The starting design is a 67-residue helical minibinder that lies against baculoviral IAP repeat-containing protein 7-B-like from Lingula unguis, or possibly a single domain of that protein.

Target sequence: MRVEDFAVDALFAGPAYPQFTDICNRRATFGTWPLFLPELPDKLQAAGFFYTGFCDYVTCFYCGGQLRNWEDEGGSLTNVAWLEHARWVPRCPFLIAEKGQQFIDMVQSIYPPK

Starting binder sequence: SNLTYALIERIKEDLRGAMPEEEVRRIMLTALVGDKAQIRRVYEEYRPELERISPEIPRMFEALLAQ

Predicted complex (target, then binder):
């Protein structure tokens, strides 16, 4: 499983894609979602992601982090989108606000250091 | 909840060094982000090993499932 790329490390003044602050706008991007993982689009949009329209690439509306390779996920964990958000972009302000630092720290502690 | 995270941390501490790291990771991720059915399934899958490692681990899983 590979869900990485494009960590946000710039100073942060607001969402990178303000038009996708509304979850309904994020949901609308998944109409052409290419993978047969029927529960994944709902989890992705709830975790702040919108579909880029290219391969299986999704981007967080707030931090701009882009994740891919979703078929590499082991099983169909209910909160896999939040898991991978916390794994790869642990400093995303939207992630922190929605899941809290304890969740992020726990995810980080389960995976080995880089 | 704080109880949930405390239970997960305790389970992780007990499993560390007692099982292969990949299996510990799978169990702990399921406990953290899985639903109750997924947590029960991984518990039943590993039940013999968990009971051998510590009798406290099954009790902690039952506490997680009661949340």
């Amino acid at each position: 499983m590979r869900v990485e790329d494009f960590a946000v490390d710039a100073l942060f003044a607001g969402p990178a894609y303000p038009q996708f602050t509304d979850i309904c706008n994020r949901r609308a991007t998944f109409g052409t979602w290419p993978l047969f993982l029927p529960e994944l689009p709902d989890k992705l949009q709830a975790a702040g992601f919108f579909y880029t329209g290219f391969c299986d690439y999704v981007t967080c509306f707030y931090c701009g982090g882009q994740l891919r390779n979703w078929e590499d996920e082991g099983g169909s964990l209910t909160n896999v989108a939040w898991l991978e958000h916390a794994r790869w972009v642990p400093r995303c302000p939207f992630l922190i606000a929605e899941k809290g630092q304890q969740f992020i720290d726990m995810v980080q502690s389960i995976y080995p250091p880089k | 909840s704080n109880l949930t995270y405390a239970l997960i941390e305790r389970i992780k501490e007990d499993l560390r060094g007692a099982m292969p790291e990949e299996e510990v990771r799978r169990i702990m991720l399921t406990a953290l982000v899985g639903d109750k059915a997924q947590i029960r399934r991984v518990y039943e899958e590993y039940r013999p090993e968990l009971e051998r490692i510590s009798p406290e681990i099954p009790r902690m899983f039952e506490a997680l499932l009661a949340q």

The binder's first helix sets Y5, I8 and K12 along the target helix that runs through Q102, F103, M106, S109 and I110. From the second helix, R25, M28, L29, T30, L32 and V33 cover a largely hydrophobic target surface formed by L77, L83, F103, M106, V107, I110 and Y111. Binder D35, in a loop, and Q38, in the third helix, hydrogen-bond to the target loop around T78.

All structures here are computed, and every change in binding is a model's prediction for the interface, with nothing measured. Each variant is built on and compared with the parent, the best design up to that point.

The swaps R25→M and T30→M together give weaker computed binding. Binder R25 lies against target I110 and Y111, whereas methionine keeps only Y111. M30 meets target L77 as threonine does, but binder Q38 loses its hold on L77 and on the backbone of target T78. Either swap could be responsible.

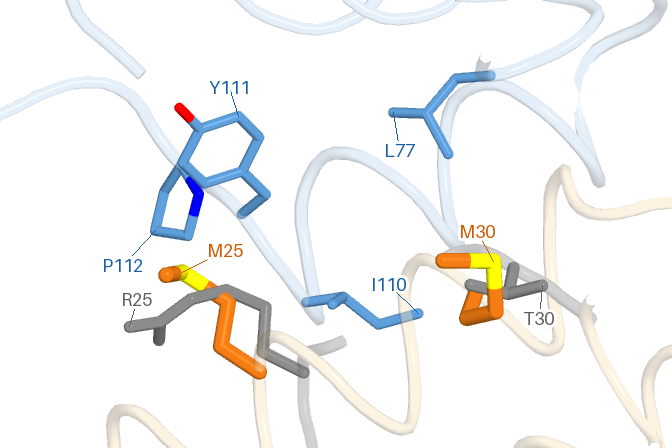
R25→M and T30→M beside target L77, I110, Y111 and P112, with old side chains gray, new ones orange and target residues blue. Throughout, dashed lines are the polar contacts of just the one model drawn; the discussion ignores those that don't recur across predictions.

With Q38→E, predicted binding comes out about equal to the parent's. Glutamate still touches target L77 and hydrogen-bonds to both the side chain and backbone of T78. It gives up the bond to the backbone of target S76 but rests more closely against T78, apparently an even trade. The parent keeps Q38.

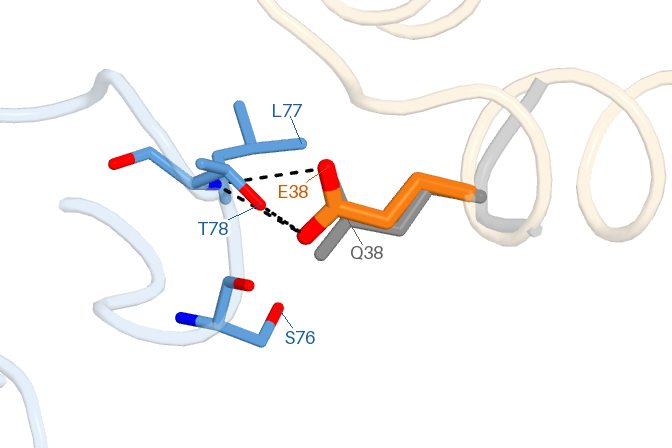
Q38→E with target S76, L77 and T78.

The variant carrying E21→R and L32→Y loses much of the parent's modelled strength, and it cannot be placed reliably on the target. Binder E21 has no steady contact to lose, while L32 sits among target F103, M106 and V107. A bulky, hydroxyl-bearing ring may not fit there, though the charge reversal at position 21 could also contribute.

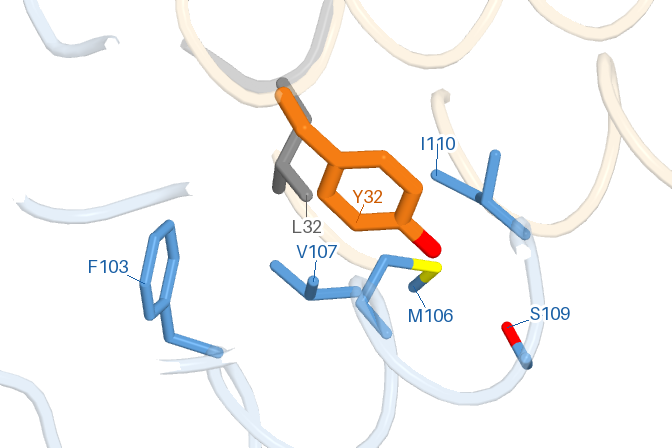
L32→Y laid onto the parent's pose, with target F103, M106, V107, S109 and I110.

For R25→E, computed binding is far weaker, again with no trustworthy placement. Arginine can lay its long aliphatic stem along target I110 and Y111 while leaving its charge near water. Glutamate is shorter and oppositely charged, and either difference might undo that arrangement.

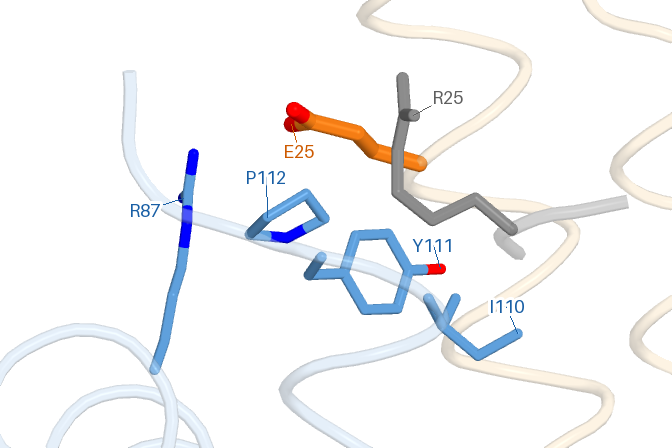
R25→E with target R87, I110, Y111 and P112.

With M28→A, predicted binding comes out stronger, and this variant becomes the parent. Alanine still touches target I110, as methionine does. Around it, binder I8 now reaches I110, K12 settles against target S109, and R16 hydrogen-bonds to the I110 backbone, although Y5 leaves target F103. Removing bulk seems to let the end of the target helix nestle between the binder's first two helices.

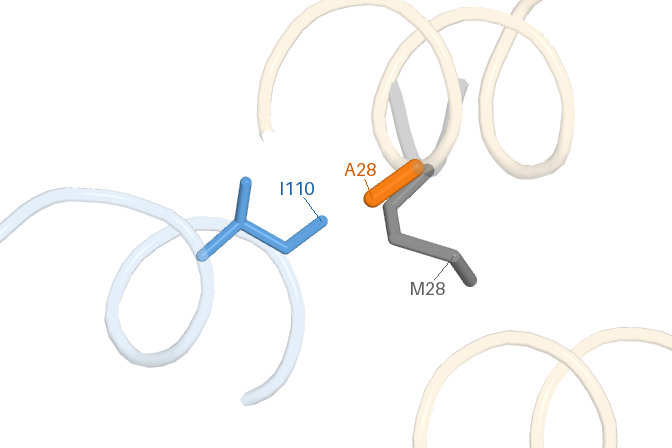
M28→A with target I110.

The interaction made by the Y5→F and E9→D variant is predicted to lose strength. F5 lies against target Q102 and M106 just as tyrosine does, while the shorter D9 only grazes M106, which E9 rests on. Poorer coverage of that methionine is a plausible cause, but the missing tyrosine hydroxyl cannot be ruled out.

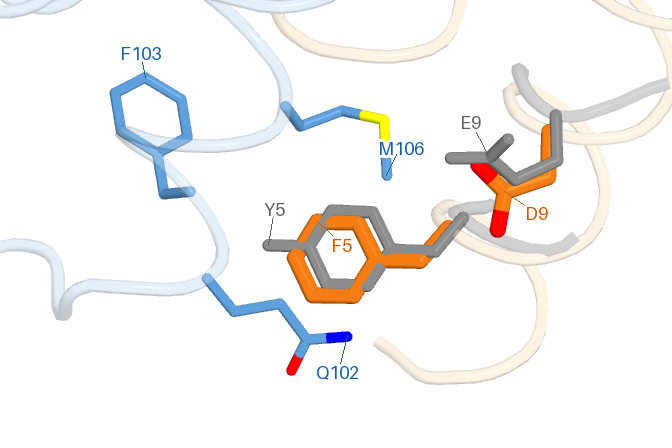
Y5→F and E9→D with target Q102, F103 and M106.

Computed binding is weaker for K12→L with R16→K. In the parent, binder K12 hydrogen-bonds to target S109, and R16 to the backbone of S109 and I110. Leucine touches I110 but cannot donate a side-chain hydrogen bond, and K16 finds no steady partner. Binder Y5 regains target F103, but I8 loses I110 and D35 its bond to T78. Carbonyls at the end of a helix often lack partners, so removing donors there probably costs something.

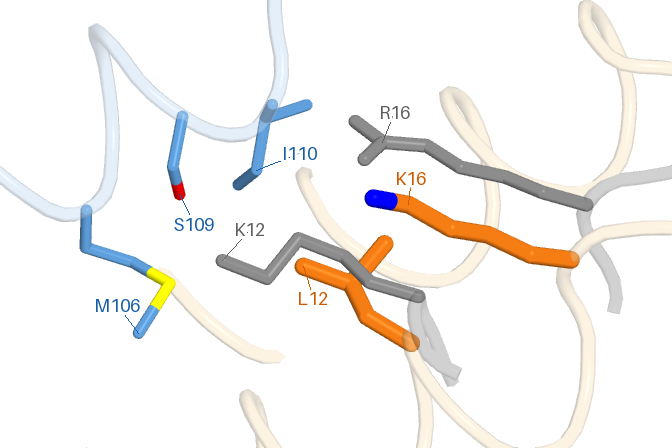
K12→L and R16→K with target M106, S109 and I110.

With D35→E, modelled binding comes out weaker than the parent's. Aspartate hydrogen-bonds to target T78, whereas glutamate merely leans on it, and binder K12 sits less snugly against target S109. In this setting, the extra methylene seems to carry the carboxylate past its partner without finding another.

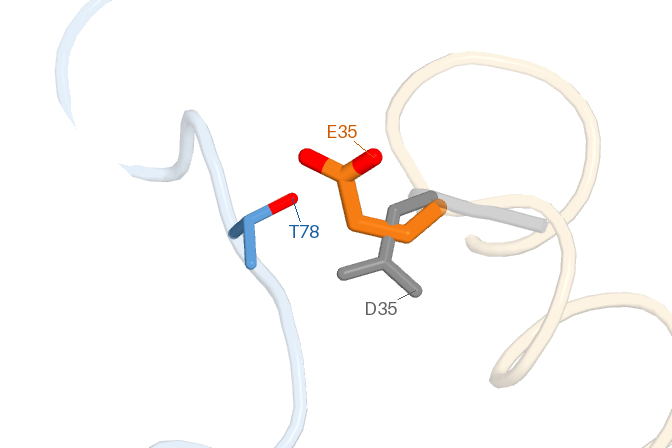
D35→E with target T78.

The variant combining D35→E and Q38→E gains predicted strength and becomes the parent. E35 now trades target T78 for a hydrogen bond to N79 and a salt bridge with K43. E38 keeps target L77 and the bond to the T78 side chain, and exchanges the S76 backbone for that of T78. Binder V33 switches from resting on N79 to bonding with it through its own backbone.

Neither swap helped alone, although Q38→E was tested on an earlier parent. The two appear to cooperate, with E38 holding T78 while E35 reaches other partners.

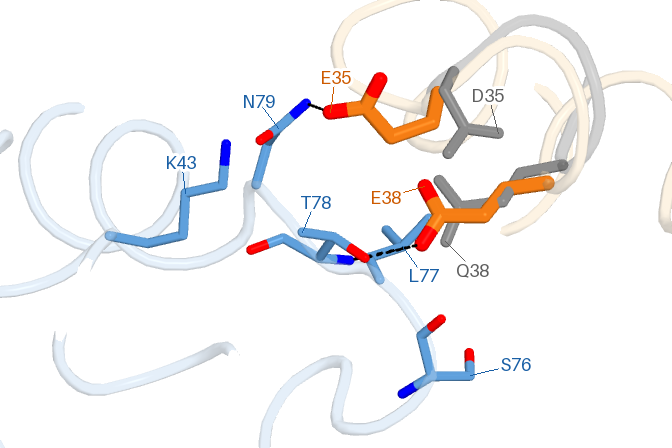
D35→E and Q38→E with target K43, S76, L77, T78 and N79.

For E9→K with L15→A, computed binding is weaker. Binder K9 lies against target M106, which E9 only brushes in this parent, and position 15 has no steady target contact as either residue. These contacts do not explain the loss. Trimming the leucine may loosen the binder's own fold, or the reversed charge may be unfavorable.

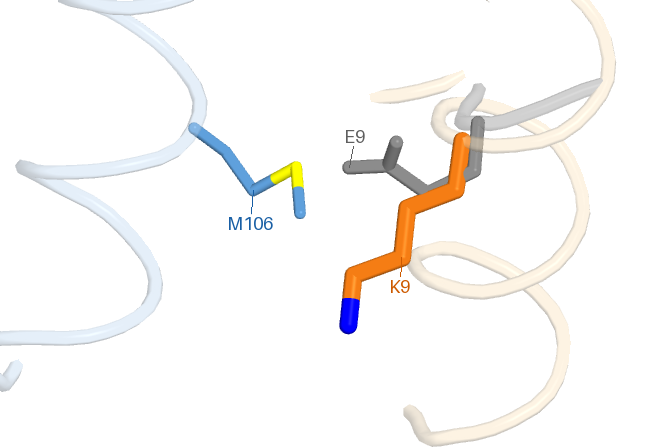
E9→K with target M106.

With E49→R, predicted binding comes out about level with the parent's, and the swap is not kept. Neither side chain steadily touches the target from this spot on the binder's third helix. Binder V33 slips off target L83 at no evident cost.

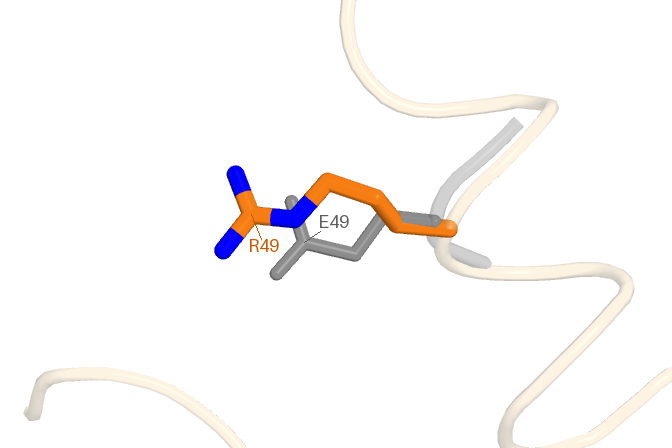
E49→R, with no target residue close enough to be drawn.

The interaction made by the L29→F and E35→D variant is predicted to be far weaker. Binder F29 keeps leucine's contacts with target L83, I110 and Y111 and adds V107, while V33 again rests on N79. D35, however, loses both the K43 salt bridge and the N79 hydrogen bond, and scarcely reaches T78. The lost polar links may account for the drop, or the ring may crowd its site despite touching more of it.

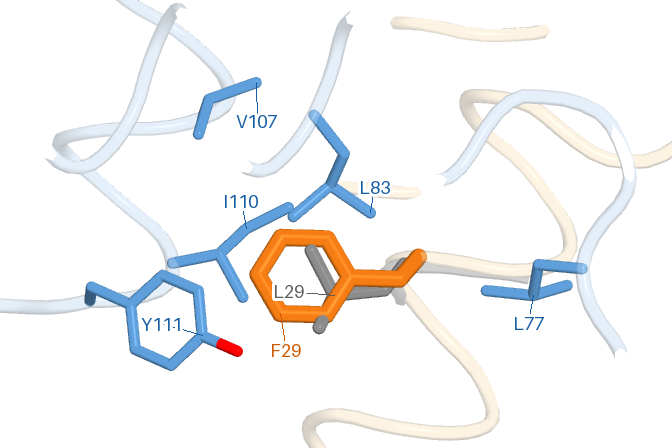
L29→F with target L77, L83, V107, I110 and Y111.

Computed binding is weaker for A6→E. Binder position 6 has no steady target contact before or after, so the effect appears indirect. Binder N2 gains a hydrogen bond to target Q102, while I8 loses I110 and R16 loses its bonds to the S109 and I110 backbone. The first helix may tilt, gaining at one end and losing more at the other.

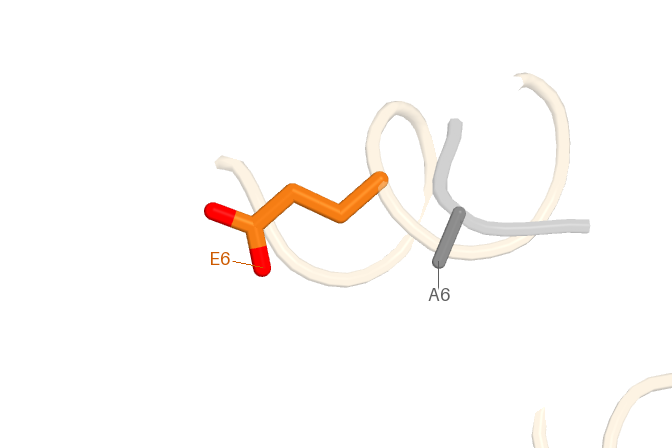
A6→E, with no target residue near enough to show.

With Y5→E and L32→V, predicted binding comes out stronger, and the variant becomes the parent. Binder E5 turns tyrosine's simple contact with target Q102 into a hydrogen bond and still touches M106. The smaller V32 keeps target F103 and M106 but releases V107.

Elsewhere, binder T4 joins in on M106, K12 bonds to the S109 backbone and V33 rests on N79, while R16 lets go of S109 and T30 leaves L77. The smaller side chains may allow closer seating, but neither swap is tested alone, so the credit belongs to the pair.

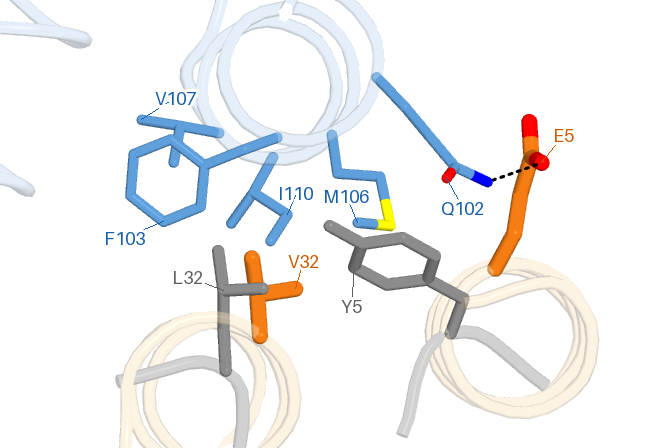
Y5→E and L32→V with target Q102, F103, M106, V107 and I110.

The E35→L variant loses a great deal of modelled strength, and its position on the target becomes uncertain. In this parent, binder E35 leans on target T78 and hydrogen-bonds to N79. Leucine offers similar bulk but no hydrogen-bond acceptor, which suggests that this stretch of the target needs a polar partner.

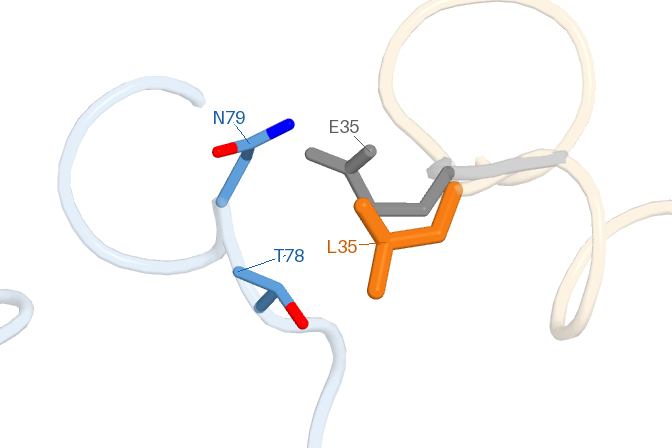
E35→L laid onto the parent's pose, with target T78 and N79.

For R25→M alone, computed binding is far weaker, and no dependable pose emerges. Arginine's contacts with target I110 and Y111 look like a job for any long, greasy chain, yet neither methionine nor glutamate replaces it successfully. Its full reach or its guanidinium group probably matters, though the contacts do not reveal which.

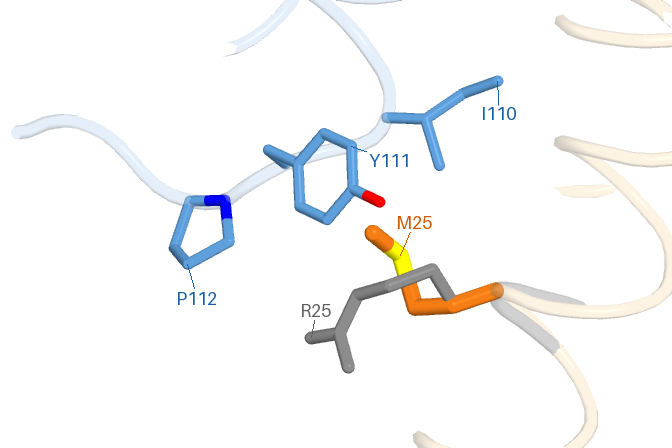
R25→M laid onto the parent's pose, with target I110, Y111 and P112.

With A28→V and E35→D, predicted binding comes out far weaker, and the model cannot settle on a placement. Valine adds branched bulk where binder A28 meets target I110, and aspartate shortens the side chain that reaches target N79. Both readings fit earlier variants, but this pair cannot separate them.

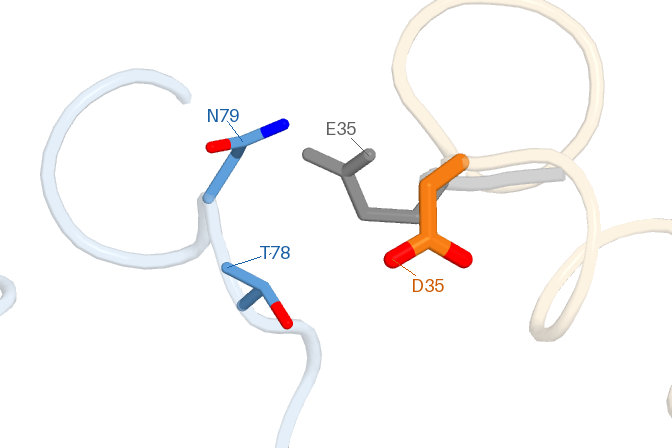
E35→D laid onto the parent's pose, with target T78 and N79.

The best design overall carries Y5→E, M28→A, L32→V, D35→E and Q38→E. Its interface is modelled with confidence, and its predicted binding is far stronger than the starting design's.

Final binder sequence: SNLTEALIERIKEDLRGAMPEEEVRRIALTAVVGEKAEIRRVYEEYRPELERISPEIPRMFEALLAQ

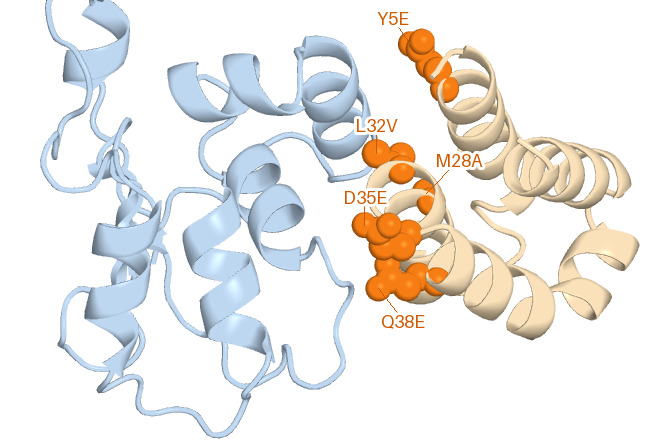
The whole final complex, with the target pale blue, the binder pale orange and side chains that differ from the start as orange spheres.

Against this target, the predictions favor a close-fitting hydrophobic center with polar links on either side. Binder I8, A28, L29, V32 and V33 form that center, covering target L77, L83, F103, M106, I110 and Y111. Modest side chains suit it, most clearly alanine at 28. The variants with valine at 28, phenylalanine at 29 or tyrosine at 32 all fare badly, though each carries a second swap.

Along the target helix, the preferred binder has E5 accepting a hydrogen bond from Q102, K12 and R16 donating to the backbone of S109 and I110, and R25 lying against I110 and Y111. At the target loop, it has glutamates at 35 and 38 together, engaging N79 and T78. The predictions argue against replacing R25, stripping the donors from 12 and 16, or making position 35 hydrophobic or, once the glutamate pair is in place, probably shortening it. Even positions off the interface call for care, since a charge reversal at 49 is tolerated but a new charge at 6 is not.